Student: The target is a quercetin dioxygenase-like cupin family protein from Streptosporangiaceae, possibly just one domain of it. The site spans several strands and neighbouring loops.

Target sequence: MRRSTLAEHGDGISLPGYRVESGGVSTLPPGQISHNRGPHTHPDPEIFLILSGTGRIHLDGEVSGFAAGDVLIVEAGEDHHLEAVTEVVTTWLHLEPAP

Starting binder, a nanobody: QWQLVESGGGLVQAGGSLRLSCTASGFSSGTRYMGWYRQTAGNEREWVAAIFKSGGTAYADSVKGRFTISRDNAKNTVYLQMNSLKPEDTAVYYCAANVRSTENPLETEYYWGQGTPVTVSS

How should I read the trials?

Tutor: Every gain, loss or tie is an estimate from computation, and the structures too are modelled rather than measured. Numbering is sequential along each chain, with no antibody scheme.

Student: The first trial makes the binder mutations Y33E and P105A. What happens?

Tutor: It scores below the starting design. Y33 in CDR1 rests against target P43, and P105 in CDR3 grazes target W92. The variant has no reliable placement. Replacing a ring with a charge beside proline may hurt, but the mutations are not separated.

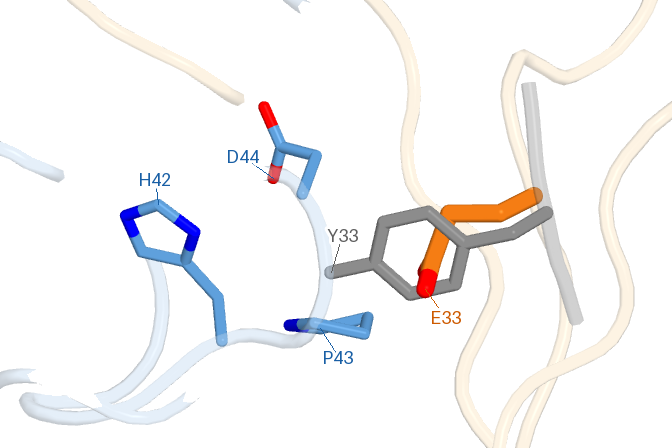
Y33E near target H42, P43 and D44, with the old side chain gray, the new one orange and target residues blue. Throughout, dashed lines are the polar contacts of just the one model drawn; a bond that most other predictions lack is treated as absent in the text.

Student: What about R32K with T108R?

Tutor: That scores level with the start, which is retained. R32 in CDR1 forms salt bridges to target E21 and D44 and hydrogen bonds to target H94; lysine only touches E21. Meanwhile CDR3 position 108 goes from skimming H94 to hydrogen bonding with it, contacting target H42 and pairing with target D44 and E46. One arginine may compensate for the other.

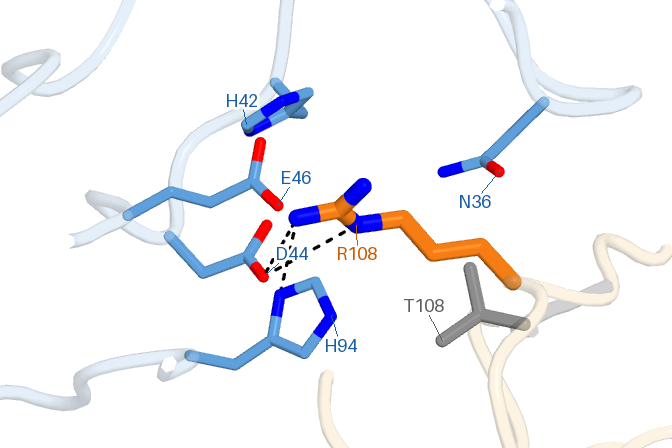
T108R with target H42, D44, E46 and H94.

Student: And R32S, R100Y and Y110W together?

Tutor: They score below the start. Both arginines that pair with target E21 are removed, and a larger ring replaces CDR3's Y110, which lies against target G38 and P39. Lost charge pairing is a plausible cause, but the new arrangement is too uncertain to interpret.

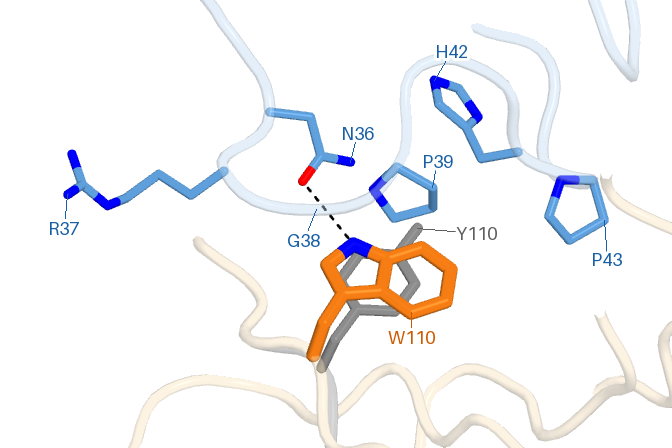
Y110W beside target R37, G38 and P39.

Student: How do G56N, R100K and P105L fare?

Tutor: They roughly tie with the start and are not kept. N56 in CDR2 turns a faint contact with target P97 into a hydrogen bond to its backbone, and L105 sits more firmly against target W92. K100 in CDR3 loses the salt bridge to target E21. Added contacts need not mean a better design.

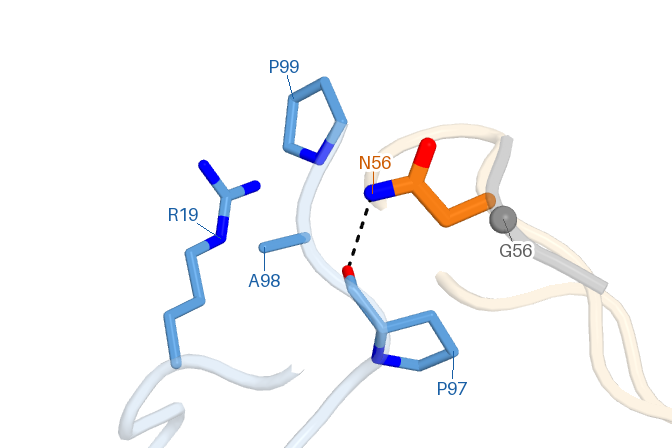
G56N near target R19, P97 and P99.

Student: What do S54N and P105G do?

Tutor: This pair scores above the start and becomes the best design so far. S54 in CDR2 hardly reaches the target, whereas the longer asparagine hydrogen bonds to target E96 and the backbone of target P97. G105 gives up proline's light touch on target W92. The amide's bonds are a likely explanation, though glycine's flexibility could contribute.

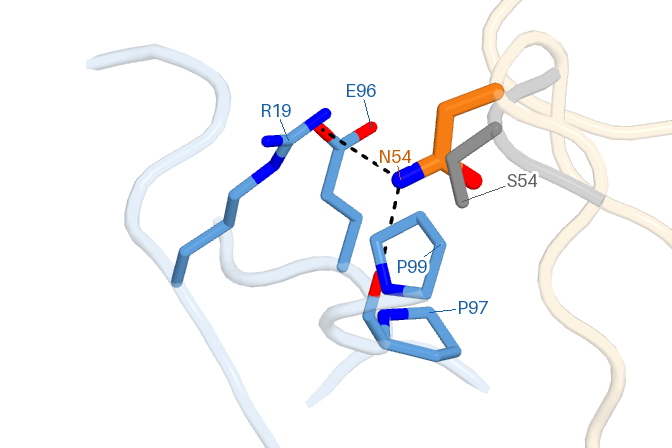
S54N with target R19, E96 and P97.

Student: On that design, what comes of Y33F, A58S and L106M?

Tutor: The result scores above it, and all three carry forward. Without its hydroxyl, ring 33 contacts target D44 as well as P43. In CDR3, M106 keeps leucine's contact with target W92 and reaches target L28, while the backbone at binder 105 and 106 hydrogen bonds to target H94. S58 in CDR2 stays peripheral. Flexible methionine may fit this hydrophobic patch better, though the credit belongs to the group.

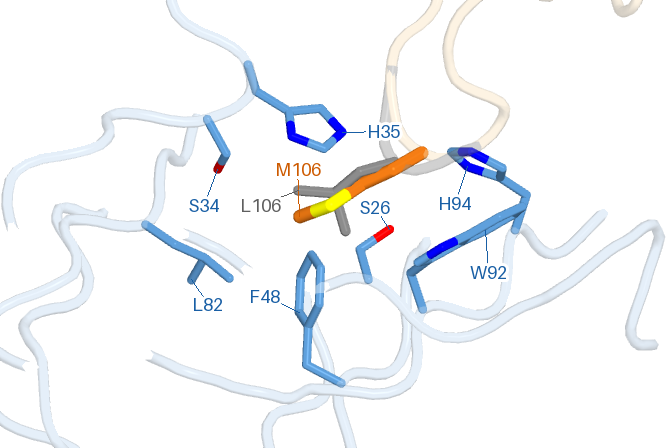
L106M among target F48, L82, W92 and H94.

Student: Then F33L with N54F?

Tutor: It scores below the best design so far. L33 keeps target P43 but loses D44. F54 lies against target E21 and E96 and bonds through its backbone to target R19 and E96, but the bond to target P97 disappears. Either the ring at 33 or the amide at 54 may be missed.

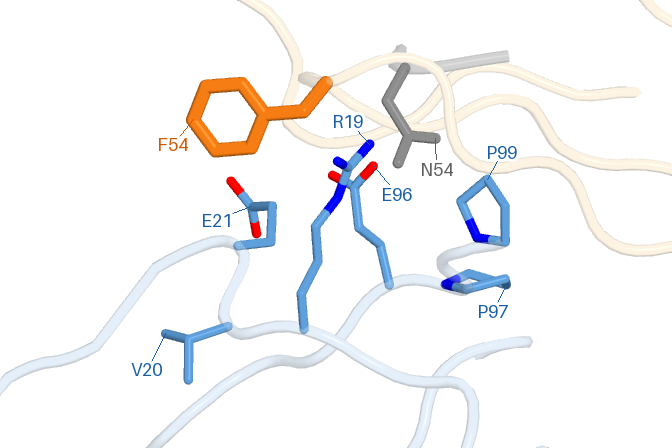
N54F near target R19, E21, E96 and P97.

Student: What about F33K and F52T?

Tutor: These score far below the best design so far. Both phenylalanines cover target P43 and D44, and F52 in CDR2 also meets target E96 and P97. The variant cannot be placed with confidence. Aromatic faces suit proline rings, so losing both probably removes important packing.

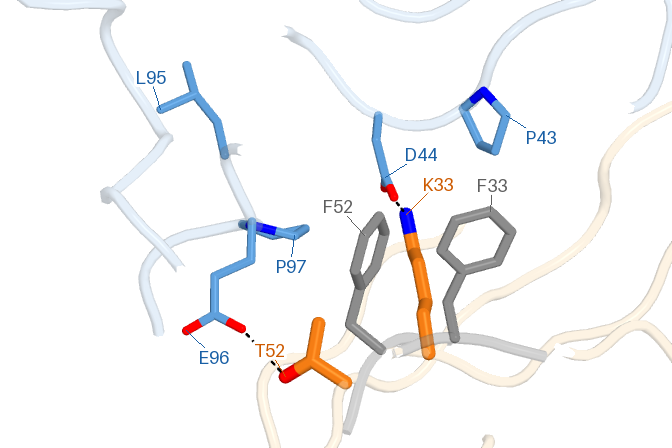
F52T and F33K with target P43, D44, E96 and P97.

Student: And F52I with R100I?

Tutor: Again the variant scores far below, with no dependable model of the complex. Isoleucine is hydrophobic but may not span target P43 and P97 as F52 does. The arginine that bonds to target E21 and S22 also goes, so this trial alone cannot assign the loss.

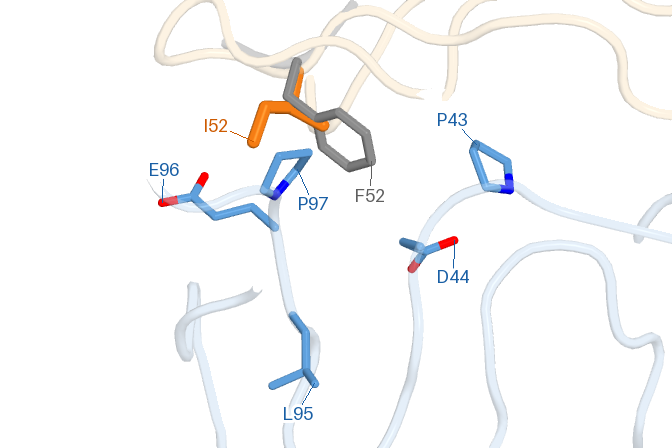
F52I overlaid on the earlier design's pose, near target P43, D44, E96 and P97.

Student: How does the combination of R32G, G56A and G105E do?

Tutor: It scores below the best design so far. A56 settles against target P97, and E105 contacts target W92 in place of glycine's backbone bond to target H94. G32 loses the salt bridges to target E21 and D44, and binder F33 slips off D44. Leaving those acids without a replacement partner may be the main cost.

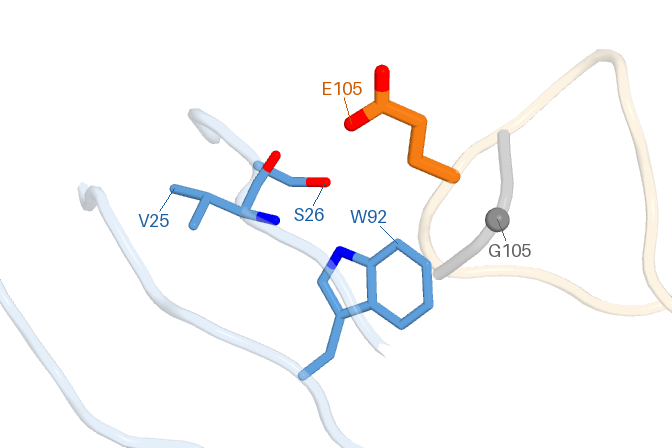
G105E beside target V25, S26 and W92.

Student: What about two prolines, R100P and G105P?

Tutor: They score about even with the best design so far, which stands. P100 loses the bonds to target E21 and S22. P105 rests on target W92, while the backbone bonds from binder 105 and 106 to target H94 vanish. R100 therefore looks dispensable, which points toward F52I as the trouble in its pairing with R100I.

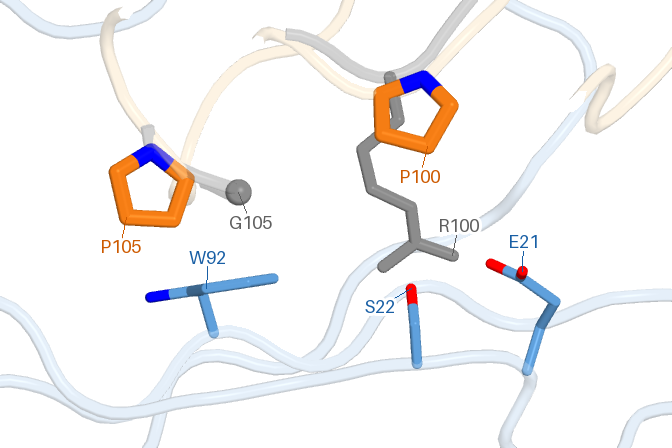
G105P and R100P with target E21, S22 and W92.

Student: And S58T with R100S?

Tutor: The score is essentially unchanged, and neither is adopted. Threonine's extra methyl group accompanies firmer contact with target P43. S100 lets go of the target, while binder R32 lies closer against target E21. This again suggests that the salt bridge from position 100 matters little.

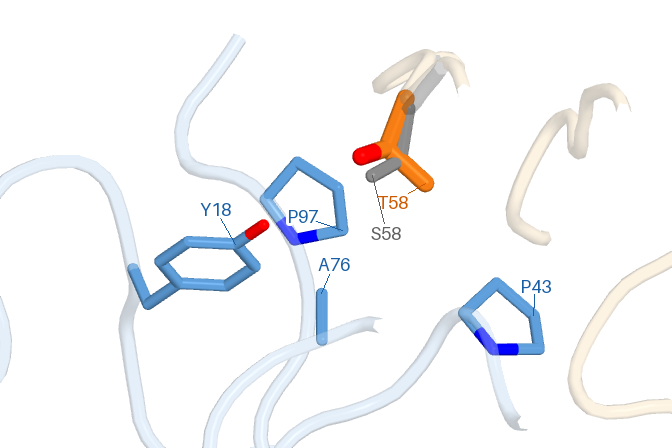
S58T near target Y18, P43, A76 and P97.

Student: What happens with M34I and Y110D?

Tutor: Together they score above the best design so far, and both are kept. Y110 leans on target P39; aspartate instead forms a salt bridge with target R37 and a hydrogen bond with target H40. The binder's framework readjusts: its Y37 moves from target P39 and T41 to H40, and its E44 from H40 to P39. Charge complementarity is the likely gain. Neither residue at CDR1 position 34 holds a target contact, though an indirect effect is possible.

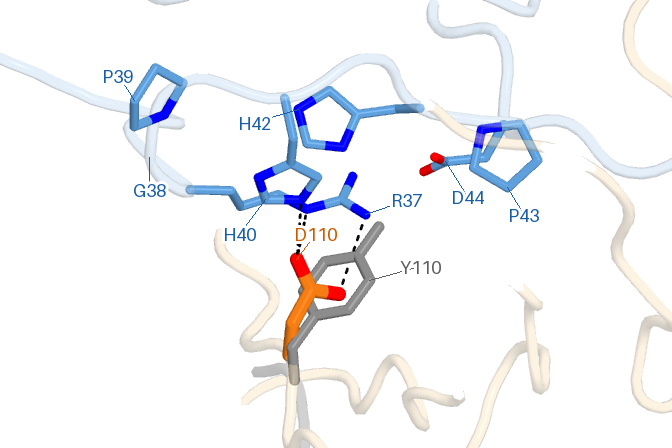
Y110D with target R37, P39 and H40.

Student: From there, what do N54T, T57N and D110R give?

Tutor: A design that scores far below the new best. T54 loses the hydrogen bonds to target E96 and P97, and CDR2 position 57 only brushes P97 either way. R110 bonds to the backbone of target P39 but gives up target R37 and H40. A positive charge near R37 probably hurts, as may losing the amide at 54.

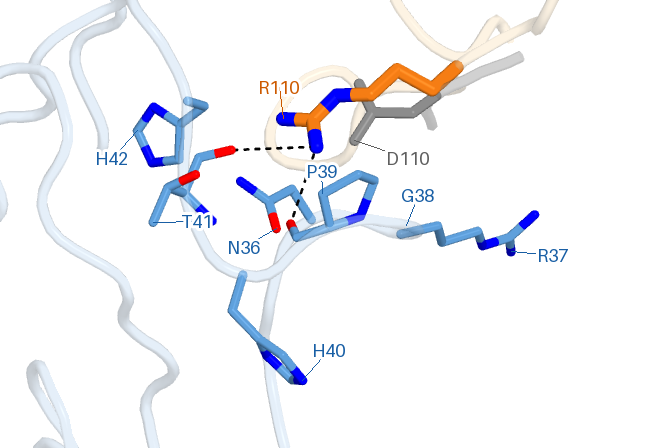
D110R beside target R37, P39 and H40.

Student: How about F33M and T108A?

Tutor: They land far below the best design so far. M33 still contacts target P43 and D44, and A108 loses only glancing contacts with target R37 and H94, so the local changes explain little. However, the binder shifts, and its R32, Y37 and W47 lose packing against target D44, H40 and H42, respectively. The rigid ring may help seat the interface.

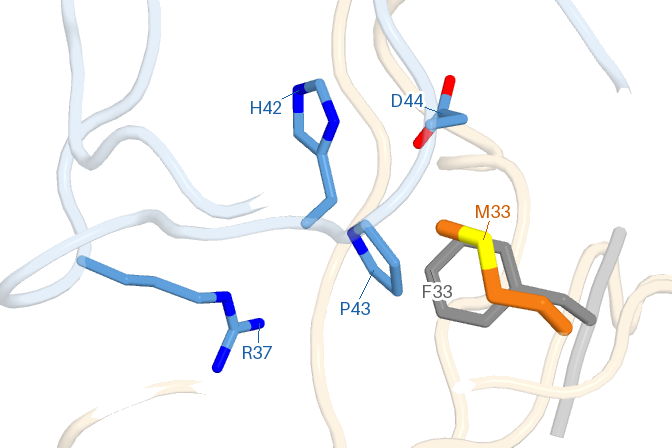
F33M near target R37, H42, P43 and D44.

Student: What is the result of A50I with F52R?

Tutor: That variant scores far below the best design so far. I50 in CDR2 touches target P43, as alanine does. R52 gains a salt bridge to target D44 and keeps target P97, but loses the ring's other packing. The binder moves, its R32 parts from D44 and its F33 from P43. Arginine may compete with R32, or isoleucine may crowd the proline.

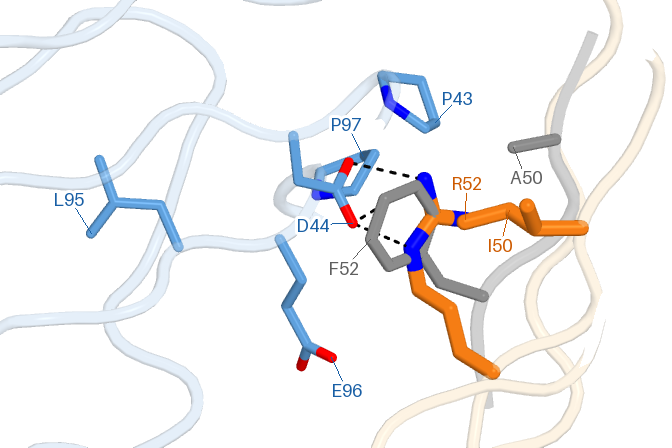
F52R and A50I with target P43, D44, E96 and P97.

Student: And R32G, G56S and G105I?

Tutor: Their score falls far below the best design so far. S56 hydrogen bonds to the backbone of target P97, and I105 meets target W92. Against that, R32's salt bridges go, along with the CDR3 backbone bonds to target H94 and the pairing of binder D110 with target R37. Binder R100 picks up target E21, apparently without making up the difference. Both trials containing R32G lose ground, though both also change positions 56 and 105.

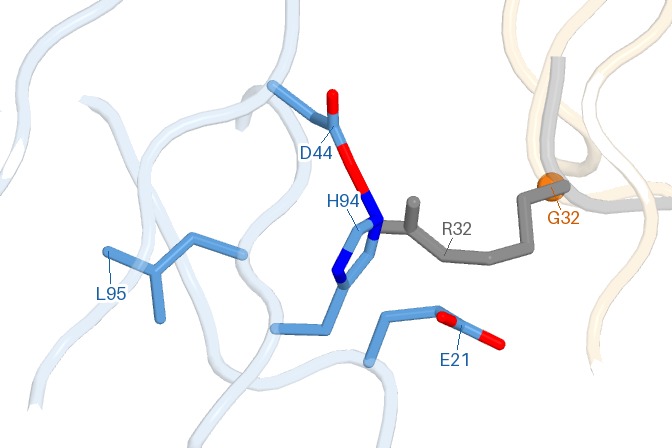
R32G near target E21, D44 and H94.

Student: What about R32K, F33M and N54Y?

Tutor: This set also scores far below the best design so far. K32 pairs with target D44 but not E21, which binder K53 takes up. M33 keeps only target P43. Y54, like phenylalanine earlier, makes backbone bonds to target R19 and E96 but loses target P97. Binder W47 also loses its backbone bond to target T41. Several losses may be adding up.

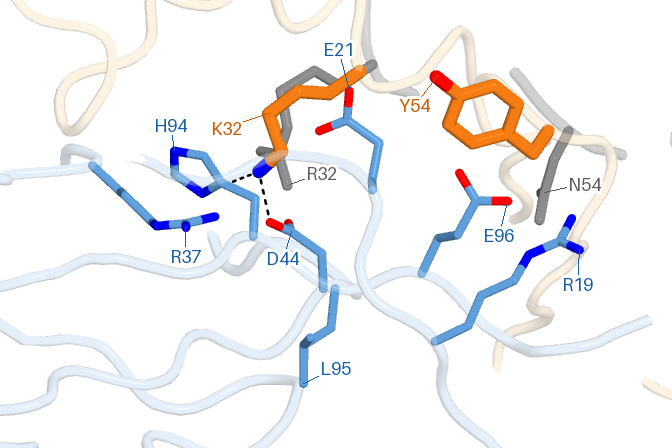
R32K and N54Y with target R19, E21, D44, H94 and E96.

Student: Which design is best overall?

Tutor: The one carrying Y33F, M34I, S54N, A58S, P105G, L106M and Y110D. It scores far above the start, with moderate confidence in its predicted interface. Whether it really binds is unknown.

Final sequence: QWQLVESGGGLVQAGGSLRLSCTASGFSSGTRFIGWYRQTAGNEREWVAAIFKNGGTSYADSVKGRFTISRDNAKNTVYLQMNSLKPEDTAVYYCAANVRSTENGMETEDYWGQGTPVTVSS

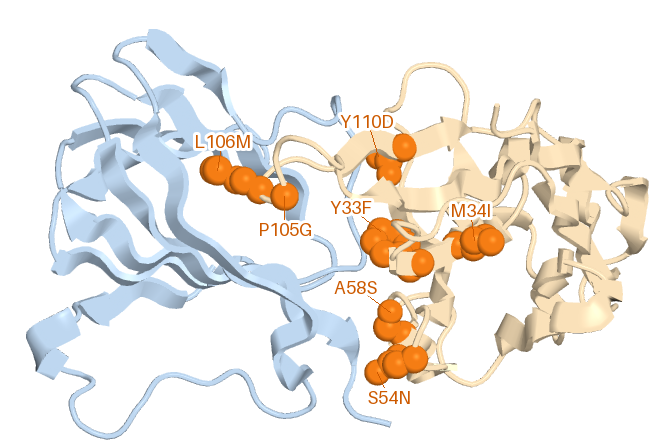
The final complex, with the target pale blue, the binder pale orange and side chains that differ from the start as orange spheres.

Student: So what does this target want from a binder?

Tutor: The predictions favor aromatic packing around target P43, supplied by binder F33, F52 and framework W47, with small A50 alongside. They also favor matched charges: binder R32 facing target E21 and D44, and binder D110 facing target R37 and H40. An asparagine at binder 54 suits target E96 and the P97 backbone, and a flexible hydrophobic residue at binder 106 suits target L28 and W92. Binder position 100 appears tolerant, and extra contacts from 56, 58 or the side chain at 105 bring no evident gain.

The predictions disfavor replacing the rings at binder 33 and 52, stripping the positive charge from 32, putting a bulky ring at 54 and reversing the charge at 110. Since every trial combines mutations, each of these preferences is an inference.